Substitutions in a nanobody against TonB

The target is the energy transducer TonB from Parashewanella hymeniacidonis.

Target sequence: MPINAAGKFNQYWITEKDQQNTILTLKQRNLLQKHSVKVVATYLVDSNGNVYDVKITESNGEGLFAEKVKLSLQRRVYKPAKTNPNRQPVYNRSQAEFAINKK

Starting nanobody, numbered sequentially along the chain: QVQLQESGGGLVQPGGSLRLSCAASGRISSNYDMSWFRQAPGKEREFVAVASLGGGKTFYADSVQGRFTVSRDDAKNTVYLQMNSLKPEDTAVYYCAIEDFPSSLSLRIYWGQGTQVTVSA

Backbone model:
């Protein structure tokens, strides 16, 4: 049974692979020139360290960043932390931030 | 911190060419894109071109596709913009940017000071 990580995700799972697609669309770039974007997602990490059930729960990105965050999380692979020898599946909440530094 | 130094701007006649350069220094993560934006007087800053780190992926705004070529020298942390067949509507301040991705879930953008490109008869 998966448990809620309750802010202790790093005691269960450590990032092993973090595939990055860095090219942004024109709409994404135009939005980031106006304001920073925050996207909050929930997801399951299973006993193999794979990500499932990704849901976007908050976004000020007008939908433009939801797919990027979903795909990024779905492509991640985790390995068990030293404190998680039994590979306990967990639900986690992550905040993605796409910040602009204005001149 | 991250610093960007642009060069290569100037005055050119329509149909001419210019090559912009931008060197980056300071602390950057191991995964970043280098890009060009431009801002004409009275207009919002707009995306021009981007080159990915080591991957060879490039992407251009429709207005410059086929006329501009972005490239980079990863060893020197330098991005270039070759601008051919220049038009008066290309007149703008051109900004270099670092699109720094510390993880797949975060982005920070660092801007250069800009270099003026003027295309006039």
């Amino acid at each position: 049974m998966p448990i809620n990580a309750a802010g202790k995700f790093n005691q269960y799972w450590i990032t092993e692979k973090d595939q990055q697609n860095t090219i942004l669309t024109l709409k994404q770039r135009n939005l980031l020139q106006k304001h920073s974007v925050k996207v909050v997602a929930t997801y399951l990490v299973d006993s193999n360290g794979n990500v499932y059930d990704v849901k976007i729960t908050e976004s000020n990105g007008e939908g433009l960043f939801a797919e990027k965050v979903k795909l990024s999380l779905q492509r991640r692979v985790y390995k068990p932390a030293k404190t998680n020898p039994n590979r306990q599946p967990v639900y986690n909440r992550s905040q993605a931030e796409f910040a602009i530094n204005k001149k | 911190q991250v610093q960007l130094q642009e060069s290569g701007g100037g005055l050119v006649q329509p149909g001419g060419s210019l090559r912009l350069s931008c060197a980056a220094s300071g602390r950057i993560s191991s995964n970043y894109d280098m890009s060009w934006f431009r801002q004409a007087p009275g207009k919002e800053r707009e995306f021009v071109a981007v080159a990915s780190l080591g991957g060879g992926k490039t992407f251009y705004a429709d207005s410059v596709q086929g006329r501009f070529t972005v490239s980079r020298d990863d060893a020197k942390n330098t991005v270039y913009l070759q601008m051919n067949s220049l038009k008066p509507e290309d007149t703008a301040v051109y900004y270099c940017a670092i699109e720094d991705f510390p993880s797949s879930l975060s982005l920070r953008i660092y801007w250069g000071q800009g270099t003026q490109v003027t295309v006039s008869a």

All structures and binding changes here are computed predictions, unconfirmed by measurement.

The nanobody's Ile109, in CDR3, hydrogen-bonds through its backbone to TonB's Ala99 and Asn101. What does I109Y do to predicted affinity?

Prediction: It raises it, and this design becomes the baseline. Tyr109 keeps the Asn101 bond and loses the Ala99 bond, while framework Trp111 settles against Asn101. That added packing may explain the gain.

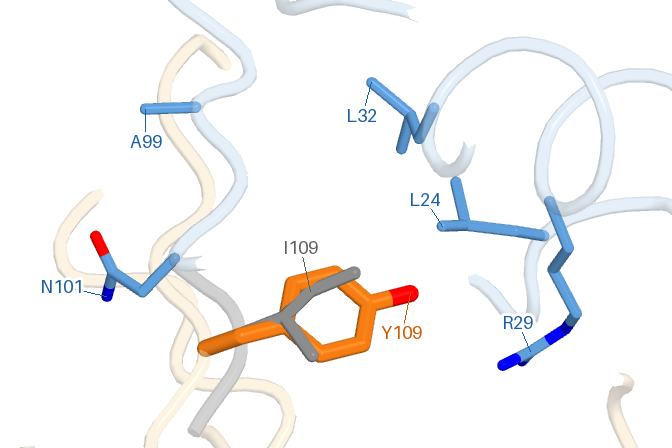
I109Y near TonB's Leu32, Ala99 and Asn101, with the old side chain gray, the new one orange and target residues blue. Only one of the repeated predictions is pictured each time, with dashes for its possible hydrogen bonds; the text goes by what most predictions agree on, which may be fewer bonds.

Asp33 in CDR1 grazes TonB's Thr22 and Ile23. Leu105 in CDR3 nestles among TonB's Val69, Leu73, Arg76 and Ala96 and pairs backbones with Glu97. Would a design with D33L and L105N bind less well than the baseline?

Prediction: Yes, far less well, and it cannot be placed reliably on TonB. Putting polar asparagine in a largely hydrophobic pocket is a plausible cause, though neither substitution is tested alone.

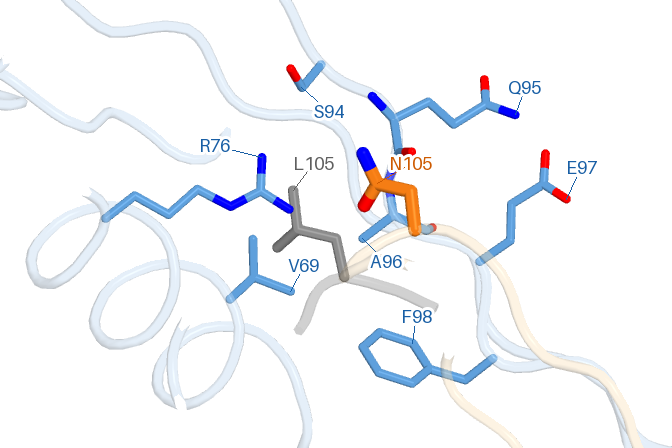
L105N laid onto the earlier design's pose, near TonB's Val69, Arg76 and Ala96.

The nanobody's Asp33 brushes TonB's Thr22 and Ile23, and the backbone of its Tyr109 bonds to TonB's Asn101. Does binding rise after D33S and Y109D?

Prediction: No, it falls sharply. The bound arrangement is uncertain, so contacts cannot show which substitution is responsible.

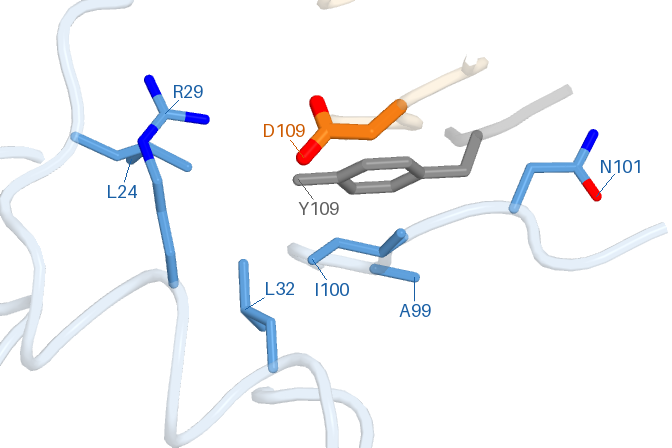
Y109D near TonB's Arg29, Leu32 and Asn101.

Phe59 in CDR2 rests against TonB's Ile23, while Tyr109 in CDR3 bonds to TonB's Asn101. What is the call on F59L with Y109R: keep, cut or indifferent?

Prediction: Indifferent; binding is about flat, and the baseline stays. Leu59 contacts TonB's Leu26 instead. Arg109 and the backbone of framework Arg45 hydrogen-bond to TonB's Gln33, but Arg109 also lies near TonB's Arg29, where repulsion may offset the new bonds.

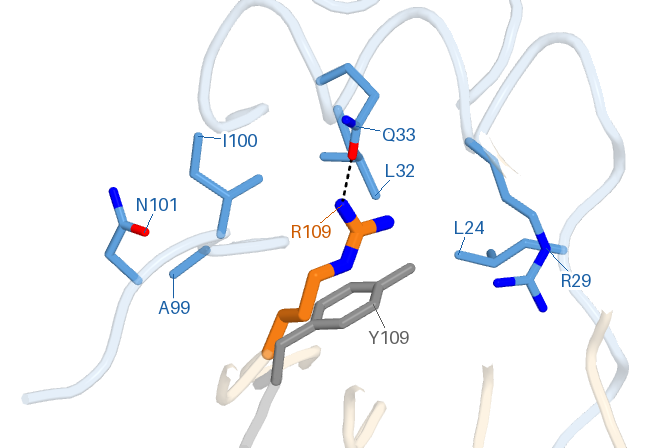
Y109R near TonB's Arg29 and Gln33.

Ser104 in CDR3 hydrogen-bonds to TonB's Asp18 through both backbone and side chain. Does the S104G design bind more tightly than the baseline?

Prediction: No, less tightly. Its contacts are unresolved, but glycine removes the bonding hydroxyl and may also loosen the loop.

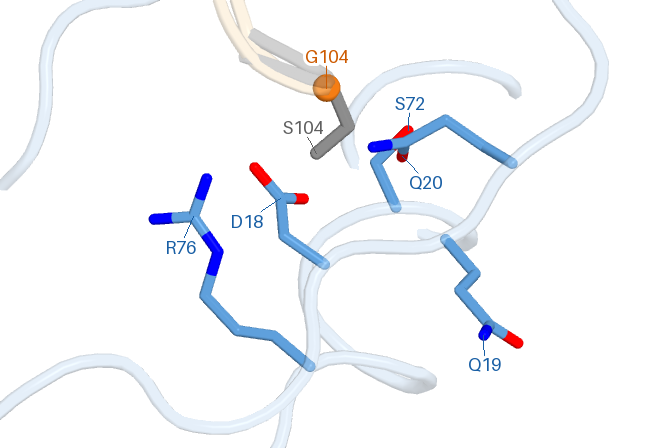
S104G near TonB's Asp18, Ser72 and Arg76.

Val50 in CDR2 lies against TonB's Arg29. Would V50I leave the nanobody binding any differently from the baseline?

Prediction: Yes, more weakly. No dependable structure emerges, so crowding by isoleucine's extra carbon is only a guess.

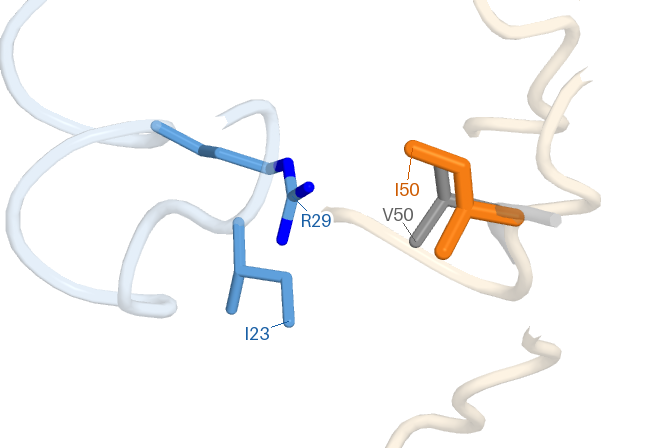
V50I near TonB's Ile23 and Arg29.

In CDR3, Ser104 bonds to TonB's Asp18, and Leu107 leans on TonB's Phe98 while pairing backbones with Glu97 and Ala99. What do S104G and L107F together do to affinity?

Prediction: They lower it, leaving the nanobody's placement uncertain. S104G is already unfavorable alone, so phenylalanine offers no evident rescue, and its own effect is unclear.

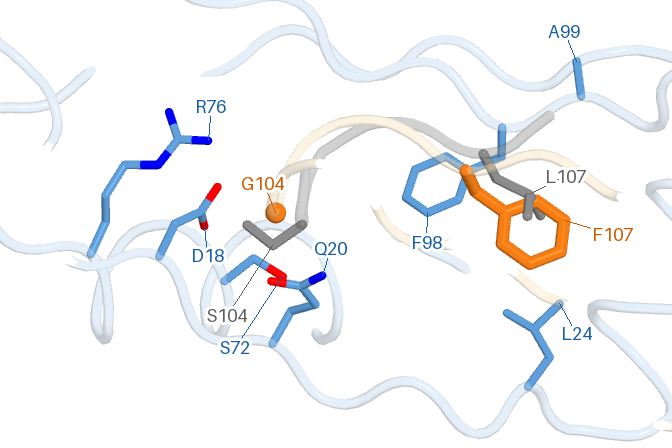
L107F and S104G near TonB's Asp18, Phe98 and Ala99.

Glu99 in CDR3 forms a salt bridge with TonB's Arg29. Would the E99Y design bind less well than the baseline?

Prediction: Yes, less well. Tyr99 meets TonB's Leu24, which probably cannot repay the lost charge pair. The nanobody's Leu105 also loses contact with TonB's Val69, and its Trp111 gives up both packing and a hydrogen bond with TonB's Asn101.

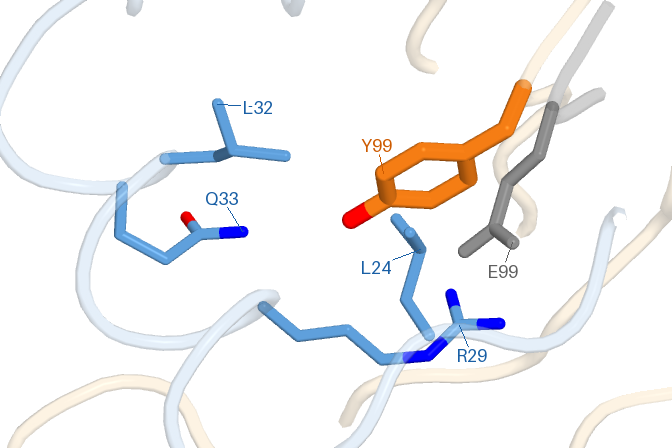
E99Y near TonB's Leu24 and Arg29.

The nanobody's Glu99 and Ser104 engage TonB's Arg29 and Asp18, respectively. Does binding rise after E99Q and S104Q?

Prediction: No, it falls steeply, with no trustworthy model of the complex. Glutamine removes the charge at 99 and may be too long at 104; either change could contribute.

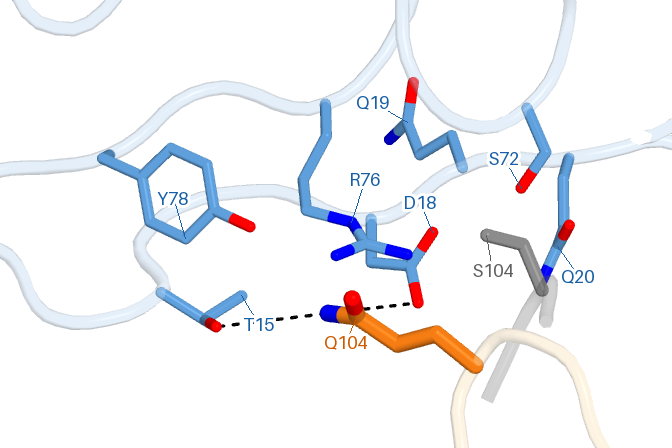
S104Q near TonB's Asp18, Gln20 and Arg76.

The nanobody's Leu105 occupies the pocket by TonB's Val69 and Leu73, and its Tyr109 bonds to TonB's Asn101. Keep, cut or indifferent for L105F with Y109I?

Prediction: Cut; binding worsens greatly, and the new contacts cannot be established. Y109I undoes the earlier gain, and phenylalanine may overfill the pocket.

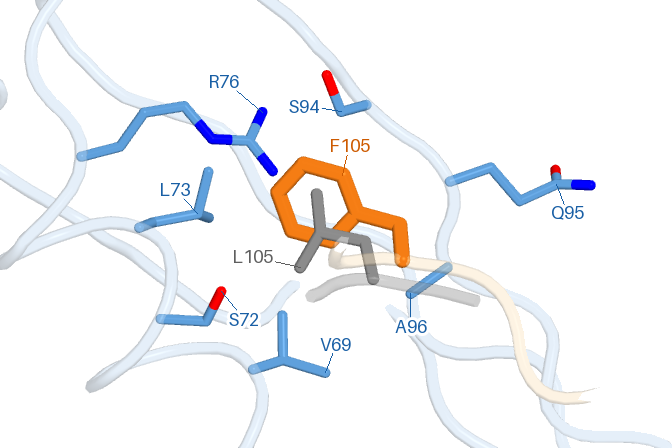
L105F near TonB's Val69, Leu73 and Ala96.

In CDR3, Ser103 skims TonB's Asp18 and Arg76, while Leu107 lies along the target strand at Phe98. Does a design with S103T and L107M bind more tightly than the baseline?

Prediction: Yes, more tightly, and both substitutions join the baseline. Thr103 makes only glancing contacts, now including TonB's Gln20. Met107 preserves the backbone pairing and Phe98 contact, and neighboring Tyr109 now reaches TonB's Leu32. Better local packing may be the reason, but neither substitution can be credited alone.

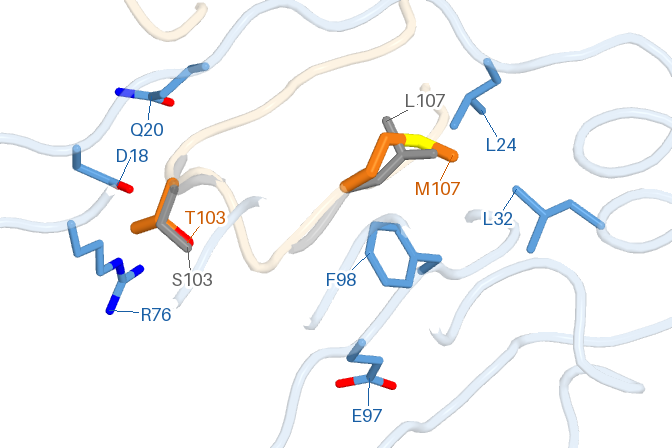
L107M and S103T near TonB's Asp18, Leu32 and Phe98.

Asn31 in CDR1 sits against TonB's Gln20. Would N31H change binding relative to the baseline?

Prediction: No, it is essentially the same, and Asn31 stays. His31 keeps the contact and adds a hydrogen bond to Gln20, while the nanobody's Tyr109 slips off TonB's Leu32. These changes may cancel.

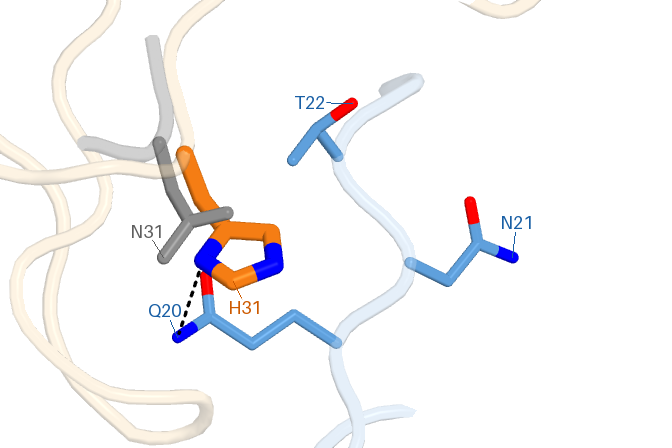
N31H near TonB's Gln20, Asn21 and Thr22.

In CDR1, Asn31 contacts TonB's Gln20, and Asp33 scarcely reaches TonB's Ile23. What do N31S and D33N do to affinity?

Prediction: They raise it greatly, and both are carried forward. Ser31 retains the Gln20 contact, Asn33 hydrogen-bonds to the backbone and side chain of TonB's Thr22, and the nanobody's Phe59 gains contact with TonB's Leu26. Unlike aspartate, asparagine has a side chain that donates hydrogen bonds, which may suit Thr22, although its effect is not isolated.

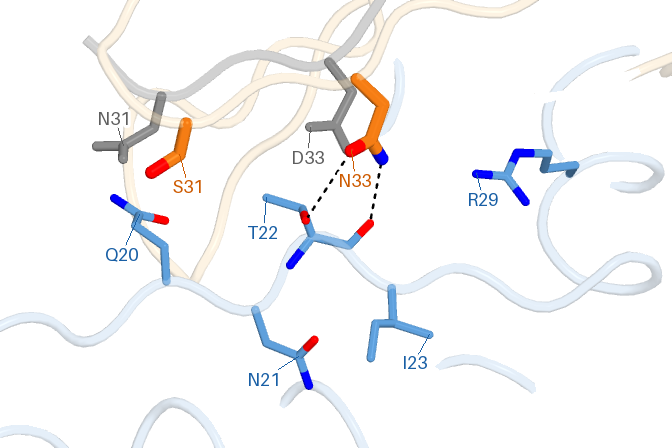
N31S and D33N near TonB's Gln20, Thr22 and Ile23.

The nanobody's Ser31 and Ser104 both touch TonB's Gln20, and Ser104 now hydrogen-bonds to TonB's Asp18, Ser72 and Arg76. Would a design with S31G and S104T bind less well than the baseline?

Prediction: Yes, much less well. Gly31 has no lasting target contact. Thr104 keeps the Asp18 bonds and presses against Asp18, Gln19 and Gln20, but loses the bonds to Ser72 and Arg76. Elsewhere, the nanobody's Leu105 gains TonB's Val69 while its Phe59 loses TonB's Leu26. The losses at either substituted position could explain the drop.

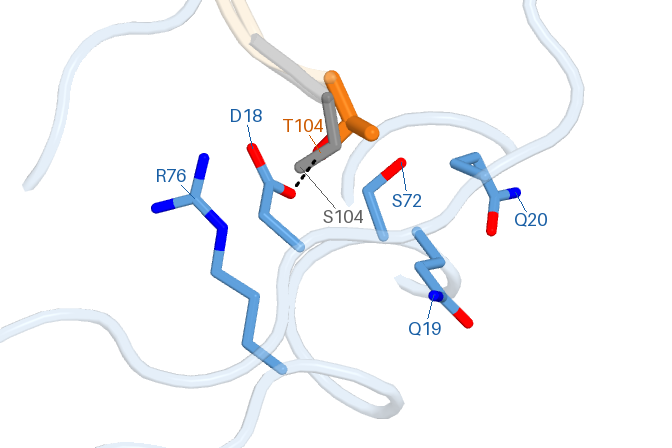
S104T near TonB's Asp18, Gln19 and Gln20.

The nanobody's Glu99 pairs with TonB's Arg29, and its Ser104 links TonB's Asp18, Ser72 and Arg76. Does binding rise after E99R and S104L?

Prediction: No, it falls a long way, and the bound geometry is unclear. Arg99 would probably repel Arg29, while leucine brings bulk and no hydroxyl to a polar site. Their separate costs are unknown.

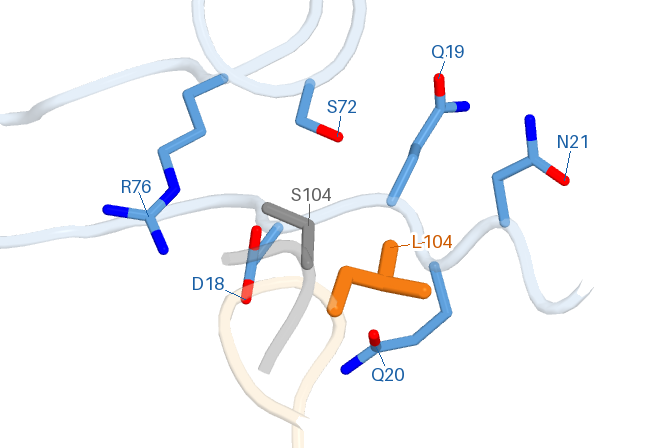
S104L laid onto the earlier design's pose, near TonB's Asp18, Ser72 and Arg76.

The nanobody's Asn33 hydrogen-bonds to TonB's Thr22. What is the call on N33F: keep, cut or indifferent?

Prediction: Cut; binding worsens severely. Phe33 lies across TonB's Asn21, Thr22 and Ile23, and the nanobody's Lys57 and Leu105 gain contacts with TonB's Ile23 and Val69, respectively. However, the Thr22 bonds disappear, as does the bond from the nanobody's Ser104 to TonB's Arg76. Extra packing apparently cannot replace these polar interactions.

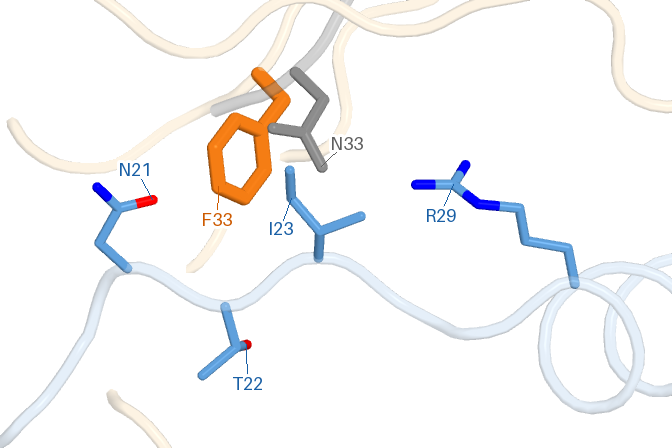
N33F near TonB's Asn21, Thr22 and Ile23.

The best design overall carries N31S, D33N, S103T, L107M and I109Y. It is predicted to bind far better than the starting nanobody, with a confidently modelled interface.

Final sequence: QVQLQESGGGLVQPGGSLRLSCAASGRISSSYNMSWFRQAPGKEREFVAVASLGGGKTFYADSVQGRFTVSRDDAKNTVYLQMNSLKPEDTAVYYCAIEDFPTSLSMRYYWGQGTQVTVSA

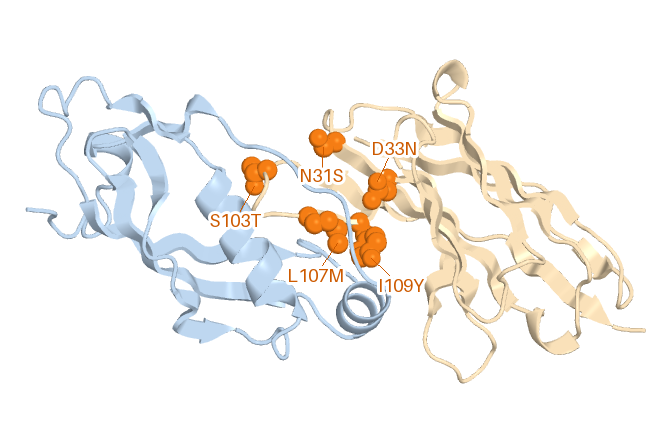
The final complex, with TonB pale blue, the nanobody pale orange and side chains that differ from the start as orange spheres.

The predictions favor a CDR3 that pairs backbones with TonB's strand around Glu97 and covers the adjoining hydrophobic surface. Leucine at 105 fits beside TonB's Leu73 and Ala96, methionine at 107 against its Leu32 and Phe98, and tyrosine at 109 against its Leu32 and Ala99, with a hydrogen bond to Gln33. The nanobody's Phe37, Phe47, Val50 and Phe59 cover the target helix from Leu26 to Gln33.

They also favor specific polar partners: glutamate at 99 for TonB's Arg29, serine at 104 for its Asp18 and Arg76, and asparagine at 33 for its Thr22, accompanied by serine at 31 beside Gln20. Single substitutions argue against aromatic rings at nanobody positions 33 and 99, glycine at 104 and isoleucine at 50. Paired substitutions suggest, less firmly, avoiding a neutral or positive residue at 99, anything larger than serine at 104, and a polar or bulkier residue at 105.